The target is an ASCH domain-containing protein from Klosneuvirinae: MDKIVLSKEIQQPYLDWIKSGEKVYEGRLKTKIEEWGLKIGRRIKFYDKENPDSWVLIDVTSLPTFADFGTAYDVLGSELIPHKTKNEVIKLYNDLFHNSDEKINDTEPSQMIKDKGVIAFGMRVITMRPLLQ

The starting binder is a nanobody (VHH): QVQLVESGGGLVQAGGSLRLSCAASGFTISNSIVHWYRQAPGKEREWVAAISSSGDSTHYADSVKGRFTISRDNAKNTVYLQMNSLKPEDTAVYYCNVLDRAKKPFREWYWGQGTQVTVSA

Predicted complex (target, then binder):
């Protein structure tokens, strides 16, 4: 096998939204993406930690950079996070990524996010665990 | 047949301007997020800019912010990159990149063939 496959956990419902094609972009702190060494053409297996038989295999197709997740949502919309508003997306990521003593505001990115920036990489689904045999 | 065709590249002096076009055929680009990338010789493709499907939101790489403007004309099924205050460092092949929205979940990502931009000192 010529491709190296990264194996990464992802929570529901985001895994199912990737499988359905509703979610096309996965957003992470830029420093995390750089740590993974992601480039166009890298392959990732996303799986549900609570149910590892649920997984999807994707290729990275694009790596746009943003100042924060609100700015990413302005461009990418529901393809970043389906079924959520901008403020819900900002709150979601602030809850995940903030300095321990930072006061969080639901309408503004946390200071940690502003300092680090965001990559929201595009995904092409290659295959997934079939629901039926 | 799905095609993306970039055009508008060429040779220009530093400080000059060019306008690139990305025209789609075989699918409707108006409901898609569109990205511009560039690739200099011996380097990996670098993301440059993106525009939302509506055209209301745009975003740029730091290296081009304030100099480049992405826009769309959905009636012409075309996206543009206006490049001002060009520098030799902007020399690259420029590509547009778009997701075909037709087939879920196995949607296809399309790249154009690219258009060469050369900026002389």
């Amino acid at each position: 096998m010529d491709k190296i496959v990264l194996s990464k956990e992802i929570q529901q419902p985001y895994l199912d939204w990737i499988k359905s094609g509703e979610k096309v972009y996965e957003g992470r702190l830029k420093t995390k993406i750089e740590e993974w060494g992601l480039k166009i053409g890298r392959r990732i297996k996303f799986y549900d930690k609570e149910n590892p038989d649920s997984w999807v295999l994707i290729d990275v197709t694009s790596l746009p950079t943003f100042a924060d997740f609100g700015t990413a949502y302005d461009v990418l919309g529901s393809e970043l996070i389906p079924h959520k508003t901008k403020n819900e997306v900002i709150k979601l990521y602030n809850d995940l990524f903030h300095n321990s003593d930072e006061k969080i505001n639901d309408t503004e990115p946390s200071q940690m996010i502003k300092d680090k920036g965001v990559i929201a990489f595009g995904m092409r689904v290659i295959t997934m665990r079939p629901l039926l045999q | 047949q799905v095609q993306l065709v970039e055009s508008g590249g060429g040779l220009v002096q530093a400080g000059g301007s060019l306008r690139l076009s990305c025209a789609a055929s075989g699918f409707t680009i108006s409901n898609s997020i569109v990205h511009w990338y560039r690739q200099a010789p011996g380097k990996e493709r670098e993301w440059v800019a993106a525009i939302s499907s509506s055209g209301d939101s745009t975003h740029y790489a730091d290296s081009v912010k304030g100099r480049f403007t992405i826009s769309r004309d959905n009636a012409k099924n075309t996206v543009y990159l206006q490049m001002n205050s060009l520098k030799p460092e902007d020399t690259a092949v420029y590509y547009c990149n778009v997701l075909d929205r037709a087939k879920k979940p196995f949607r296809e990502w399309y790249w154009g063939q690219g258009t060469q931009v050369t900026v002389s000192a």

The site spans the target's strands around Tyr25, Thr61 and Arg124, the loop from Leu63 to Ala67, and helical residues including Asp74, Val75 and Leu76. All three binder CDRs reach it, along with framework residues Tyr37, Glu44, Trp47 and Trp111. Numbering is sequential along each chain, not an antibody scheme, and every substitution is in the binder. All structures and binding effects described here are computed predictions, not laboratory measurements. Each round starts from the incumbent, the best design so far.

## Round 1

Lysine 104 to tyrosine is paired with proline 105 to threonine in CDR3. The lysine lies against target Gly21, and the proline against Ser20 and Met128. The variant is far inferior by the score and is discarded. It cannot be placed reliably on the target, and neither substitution can be blamed alone.

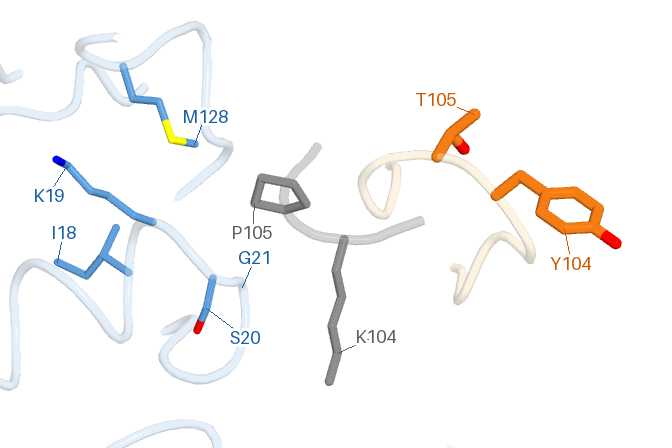
Lysine 104 to tyrosine and proline 105 to threonine, overlaid on the earlier pose near target Ser20, Gly21 and Met128, with old side chains gray, new ones orange and target residues blue. Only one of the repeated predictions is pictured each time, with dashes for its possible hydrogen bonds; the text counts only contacts that most of the models share.

## Round 2

Phenylalanine 106 to aspartate replaces a CDR3 ring resting on target Val125 and Ile126. A much weaker binder is expected, and the incumbent stays. No dependable complex emerges, probably because a carboxylate is costly to bury against these nonpolar residues.

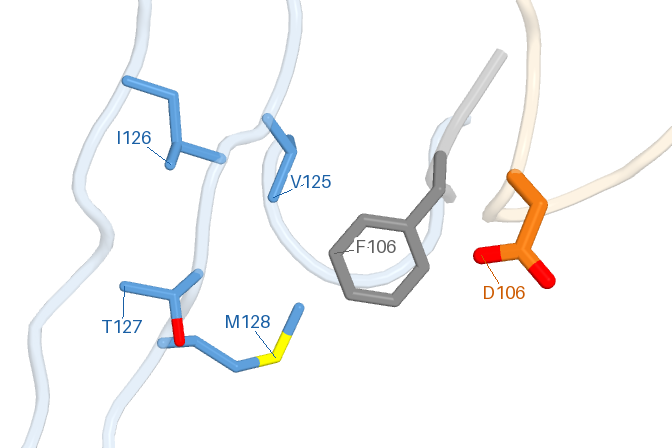
Phenylalanine 106 to aspartate, beside target Val125, Ile126 and Met128.

## Round 3

Asparagine 97 to aspartate alters a CDR3 residue that only grazes target Thr61 and Ser62. By the score, the result is far inferior and is dropped. Its binding mode is uncertain. Since the two side chains are similar in shape, the added charge or lost hydrogen-bond donor may be responsible.

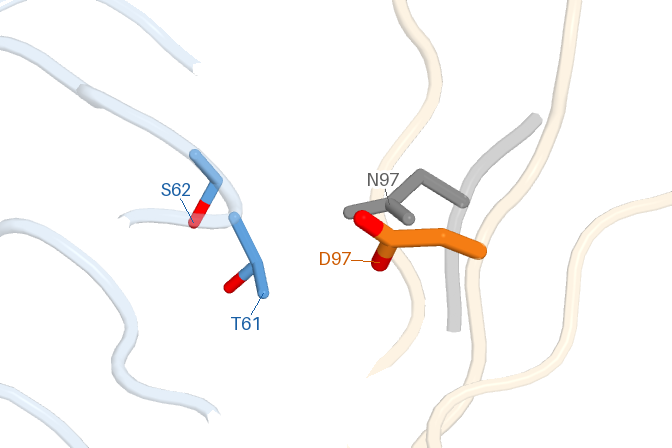
Asparagine 97 to aspartate, near target Thr61 and Ser62.

## Round 4

In CDR2, serine 57 to alanine changes a residue that contacts target Asp74 and Val75 and hydrogen-bonds to the Asp74 backbone. The variant is expected to be a stronger binder and becomes the incumbent. Ala57 keeps both contacts without the hydrogen bond, while binder Pro105 gains target Leu132. The hydroxyl may not repay the cost of shedding its water.

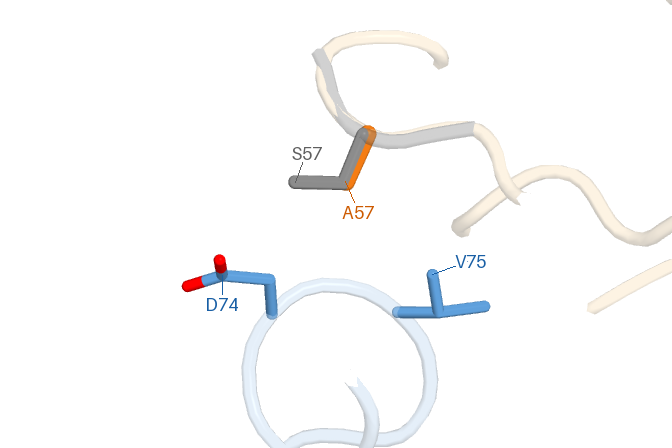
Serine 57 to alanine, against target Asp74 and Val75.

## Round 5

Isoleucine 33 to glutamine in CDR1 accompanies tryptophan 109 to phenylalanine in CDR3. The isoleucine touches target Val75 and Leu76. The tryptophan covers target Val24, Tyr25, Thr61, Ser62 and Gly122 through Arg124, with a hydrogen bond to the Met123 backbone. The pair is far inferior by the score and is not kept. No trustworthy pose remains, and either a polar amide beside aliphatic residues or the smaller ring could contribute.

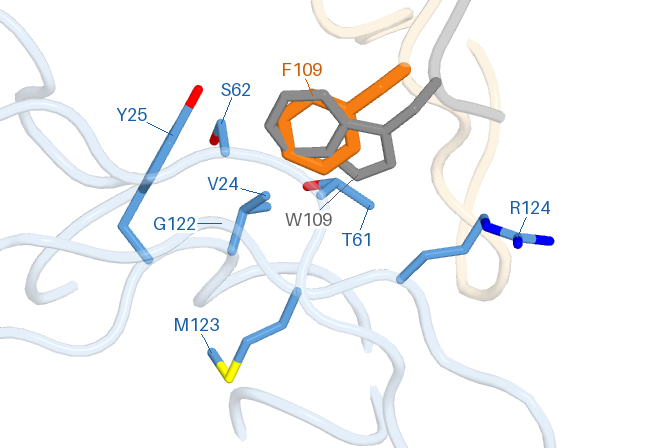
Tryptophan 109 to phenylalanine, among target Val24, Tyr25, Thr61 and Arg124.

## Round 6

Histidine 59 to tyrosine exchanges a CDR2 ring lying on target Phe66 and Thr71. This design is superior by the score and takes over as incumbent. Tyr59 retains those neighbours, adds target Thr65 and hydrogen-bonds to the Ala67 backbone. The longer phenol plausibly fits this loop more fully.

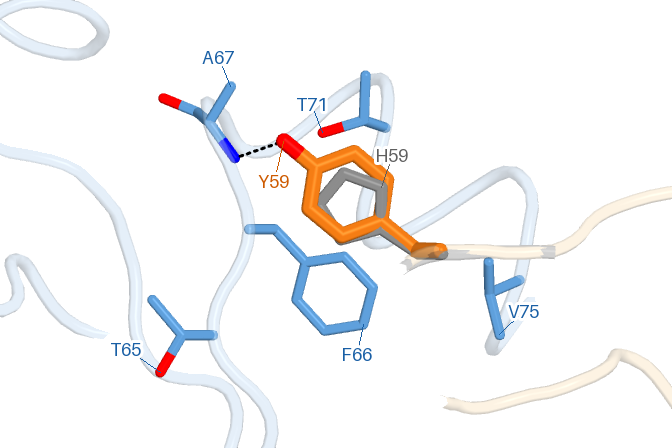
Histidine 59 to tyrosine, with target Thr65, Phe66, Ala67 and Thr71.

## Round 7

Tyrosine 59 to proline replaces that same phenol, which engages target Thr65 through Ala67 and Thr71. The variant is expected to bind much more weakly, so Tyr59 stays. Pro59 touches target Phe66 and Val75 but makes no bond to Ala67, and contacts shift elsewhere, with binder Tyr37 losing a hydrogen bond to target Ser62. Proline probably lacks the reach and may also distort the binder's backbone.

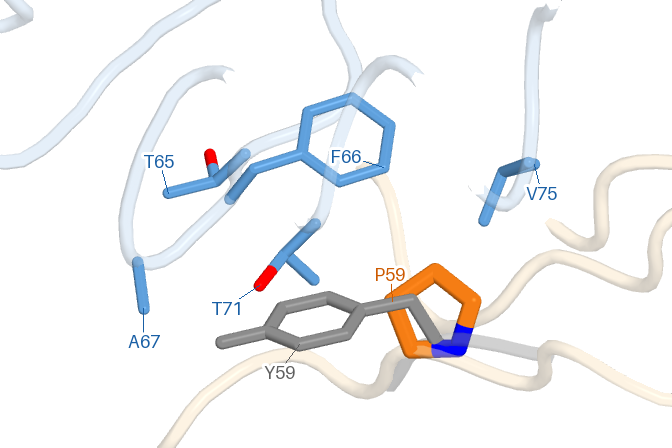
Tyrosine 59 to proline, near target Phe66, Ala67 and Val75.

## Round 8

Isoleucine 33 to leucine moves the branch point of a side chain that now contacts target Tyr25 and Leu76. The score puts the variant far below the incumbent, which is retained. With no credible pose, contacts cannot explain the loss, although it suggests that shape matters here as well as hydrophobicity.

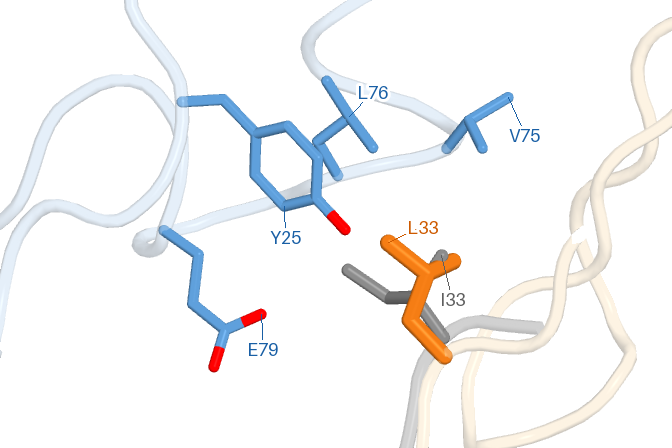
Isoleucine 33 to leucine, beside target Tyr25, Val75 and Leu76.

## Round 9

Alanine 57 to aspartate and tyrosine 59 to arginine are made together. The alanine sits on target Asp74 and Val75, and the tyrosine on Thr65 through Ala67 and Thr71. Predicted binding is much weaker, and both are rejected. The model finds no reliable arrangement. Repulsion from target Asp74 and loss of the phenol are both possible causes.

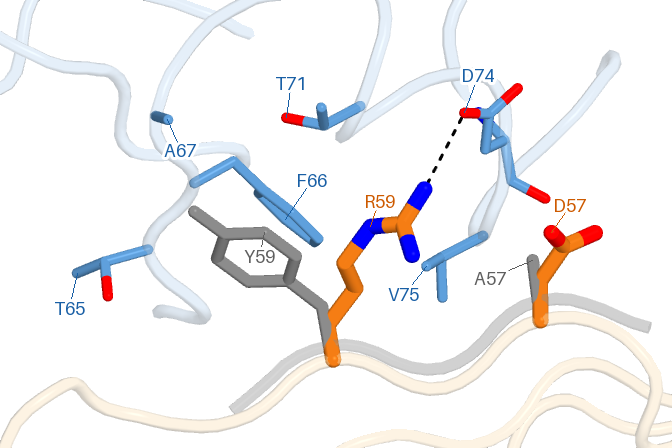
Alanine 57 to aspartate and tyrosine 59 to arginine, facing target Phe66, Thr71, Asp74 and Val75.

## Round 10

Alanine 50 to glutamine lengthens a CDR2 residue in marginal contact with target Val75. The design is far inferior by the score and is set aside. Its placement is unresolved, perhaps because there is little room here for a long polar side chain.

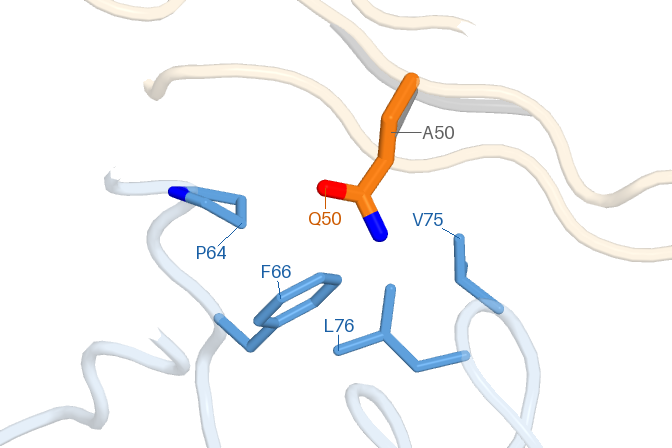
Alanine 50 to glutamine, overlaid on the earlier pose near target Pro64, Phe66, Val75 and Leu76.

## Round 11

Phenylalanine 106 to methionine changes the ring now resting on target Val125 and Met128. The two designs are comparable by the score, and Phe106 remains. Met106 keeps only the Val125 contact. Taken with the aspartate result, this suggests that nonpolar character matters more than aromaticity.

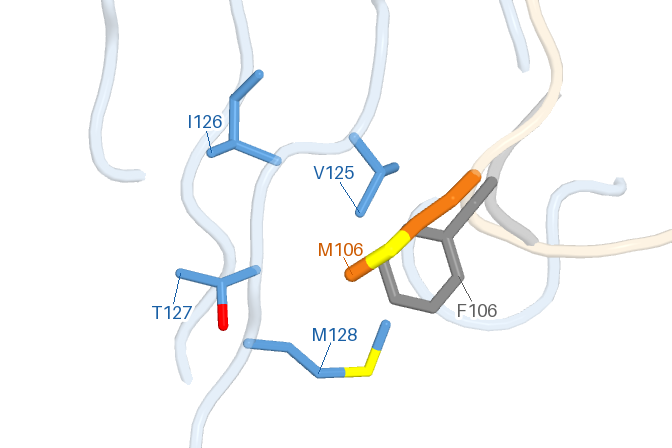
Phenylalanine 106 to methionine, alongside target Val125 and Met128.

## Round 12

Isoleucine 33 to valine is combined with tryptophan 109 to leucine. The isoleucine meets target Tyr25 and Leu76. The tryptophan spans target Val24, Tyr25, Thr61, Ser62, Gly122 and Arg124, hydrogen-bonding to Thr61 and the Met123 backbone. A stronger binder is expected, and both substitutions enter the incumbent.

Val33 retains target Leu76, and Leu109 retains Thr61 and Arg124. Binder His35 and Tyr37 now lie against target Ser62, and binder Asn97 hydrogen-bonds to the Thr61 backbone. Some other contacts with target Val24 and Tyr25 disappear, as does a hydrogen bond to Ser62. Smaller side chains may let the binder settle closer to this strand, but their separate contributions are unknown.

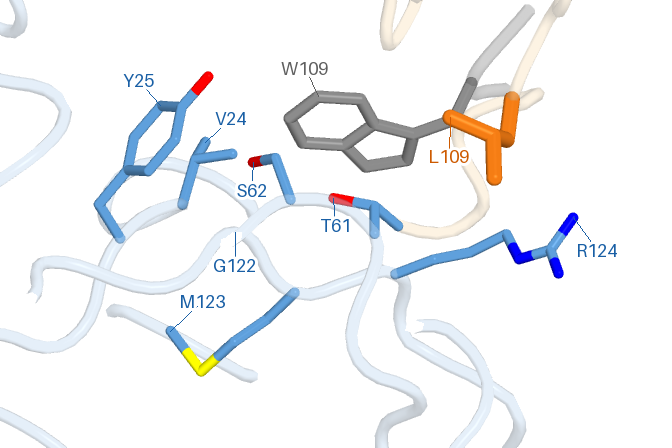
Tryptophan 109 to leucine, among target Tyr25, Thr61, Ser62 and Arg124.

## Round 13

Histidine 35 to tyrosine in CDR1 comes with leucine 99 to isoleucine in CDR3. The histidine hydrogen-bonds to target Tyr25 and contacts Ser62 and Pro64, while the leucine merely brushes target Val24, Thr61, Met123 and Arg124. The combination is inferior by the score and is not adopted. Tyr35 preserves the histidine's interactions and Ile99 meets target Arg124, but binder Asn97 loses its bond to Thr61. That loss may contribute, whichever substitution causes it.

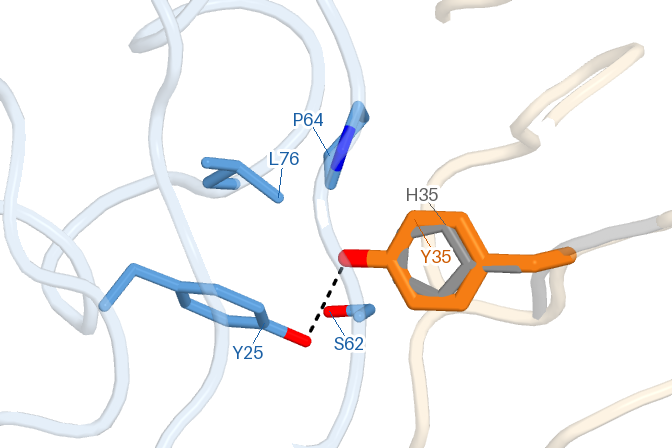
Histidine 35 to tyrosine, with target Tyr25, Ser62 and Pro64.

## Round 14

Histidine 35 to leucine is tested with proline 105 to isoleucine. The histidine engages target Tyr25, Ser62 and Pro64, and the proline touches target Lys19, Ser20, Met128 and Leu132. Expected binding is about unchanged, and the incumbent stands. Leu35 keeps only Pro64, Ile105 keeps only Ser20, and binder Phe106 loses target Met128. These sparser contacts do not explain the tolerance.

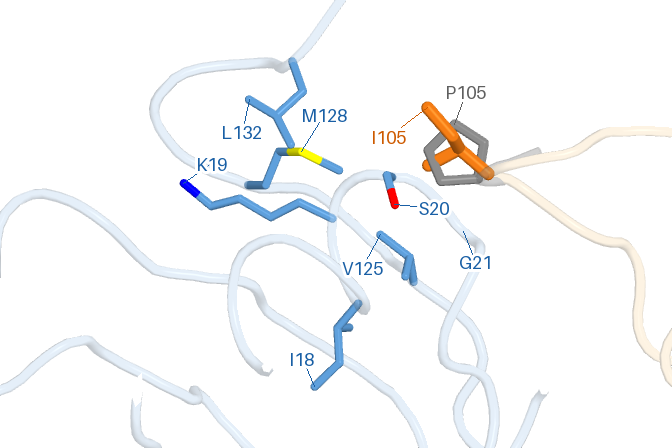
Proline 105 to isoleucine, near target Lys19, Ser20, Met128 and Leu132.

## Round 15

Lysine 104 to glutamine removes a charge from a residue that skims target Ser20 and Gly21. The score shows little difference, so Lys104 is kept. Gln104 is equally peripheral, while binder Arg107 gains contact with target Val24. The positive charge appears dispensable.

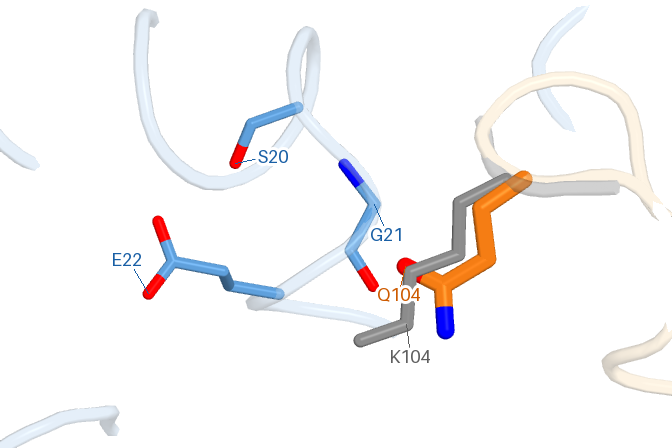
Lysine 104 to glutamine, beside target Ser20, Gly21 and Glu22.

## Round 16

Alanine 57 to serine is joined by leucine 109 to tyrosine. The alanine contacts target Asp74 and Val75, and the leucine Thr61 and Arg124. The variant is expected to be a weaker binder and is not carried forward. Both new residues keep those contacts and Ser57 regains its bond to the Asp74 backbone, but binder Asn97 loses its bond to target Thr61. The restored hydroxyl or the bulkier ring could account for the decline.

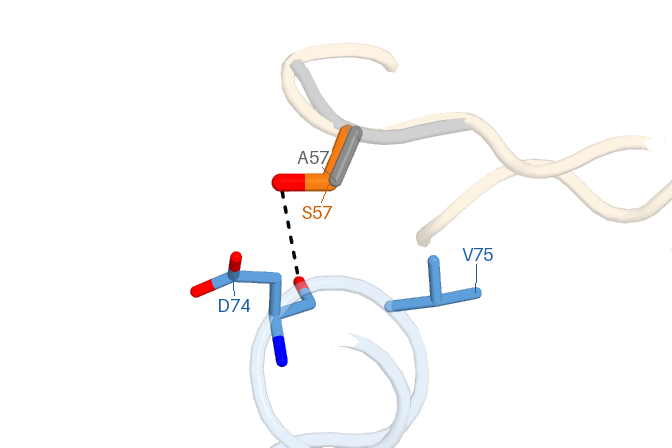
Alanine 57 to serine, against target Asp74 and Val75.

## The resulting design

The best design overall is: QVQLVESGGGLVQAGGSLRLSCAASGFTISNSVVHWYRQAPGKEREWVAAISSSGDATYYADSVKGRFTISRDNAKNTVYLQMNSLKPEDTAVYYCNVLDRAKKPFRELYWGQGTQVTVSA

It carries isoleucine 33 to valine, serine 57 to alanine, histidine 59 to tyrosine and tryptophan 109 to leucine. It is far superior to the start by the score, and its interface is predicted with confidence.

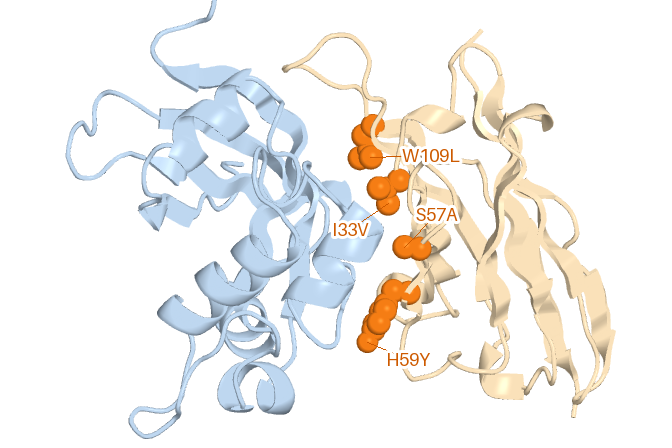
The whole final complex, with the target pale blue, the binder pale orange and side chains that differ from the start as orange spheres.

Against this target, the predictions favor close nonpolar packing supported by hydrogen bonds to the target's backbone. On the binder, that means tyrosine at 59 to reach target Ala67, alanine at 50 and 57, and neutral asparagine at 97 beside target Thr61. Position 106 suits a hydrophobic side chain, either phenylalanine or methionine, and valine at 33 with leucine at 109 is favored as a pair. Binder Tyr37, Trp47 and Trp111 supply framework packing, while salt bridges join binder Glu44 to target Lys39 and binder Arg101 and Arg107 to target Glu79, although no round tests these residues.

The predictions disfavor aspartate at binder positions 97 and 106, glutamine at 50, leucine at 33, proline at 59, and the charged pair of Asp57 and Arg59. They tolerate glutamine at 104, and leucine at 35 together with isoleucine at 105. Overall, they favor side chains that fit the interface as a whole, even when a larger or more polar residue would make more contacts of its own.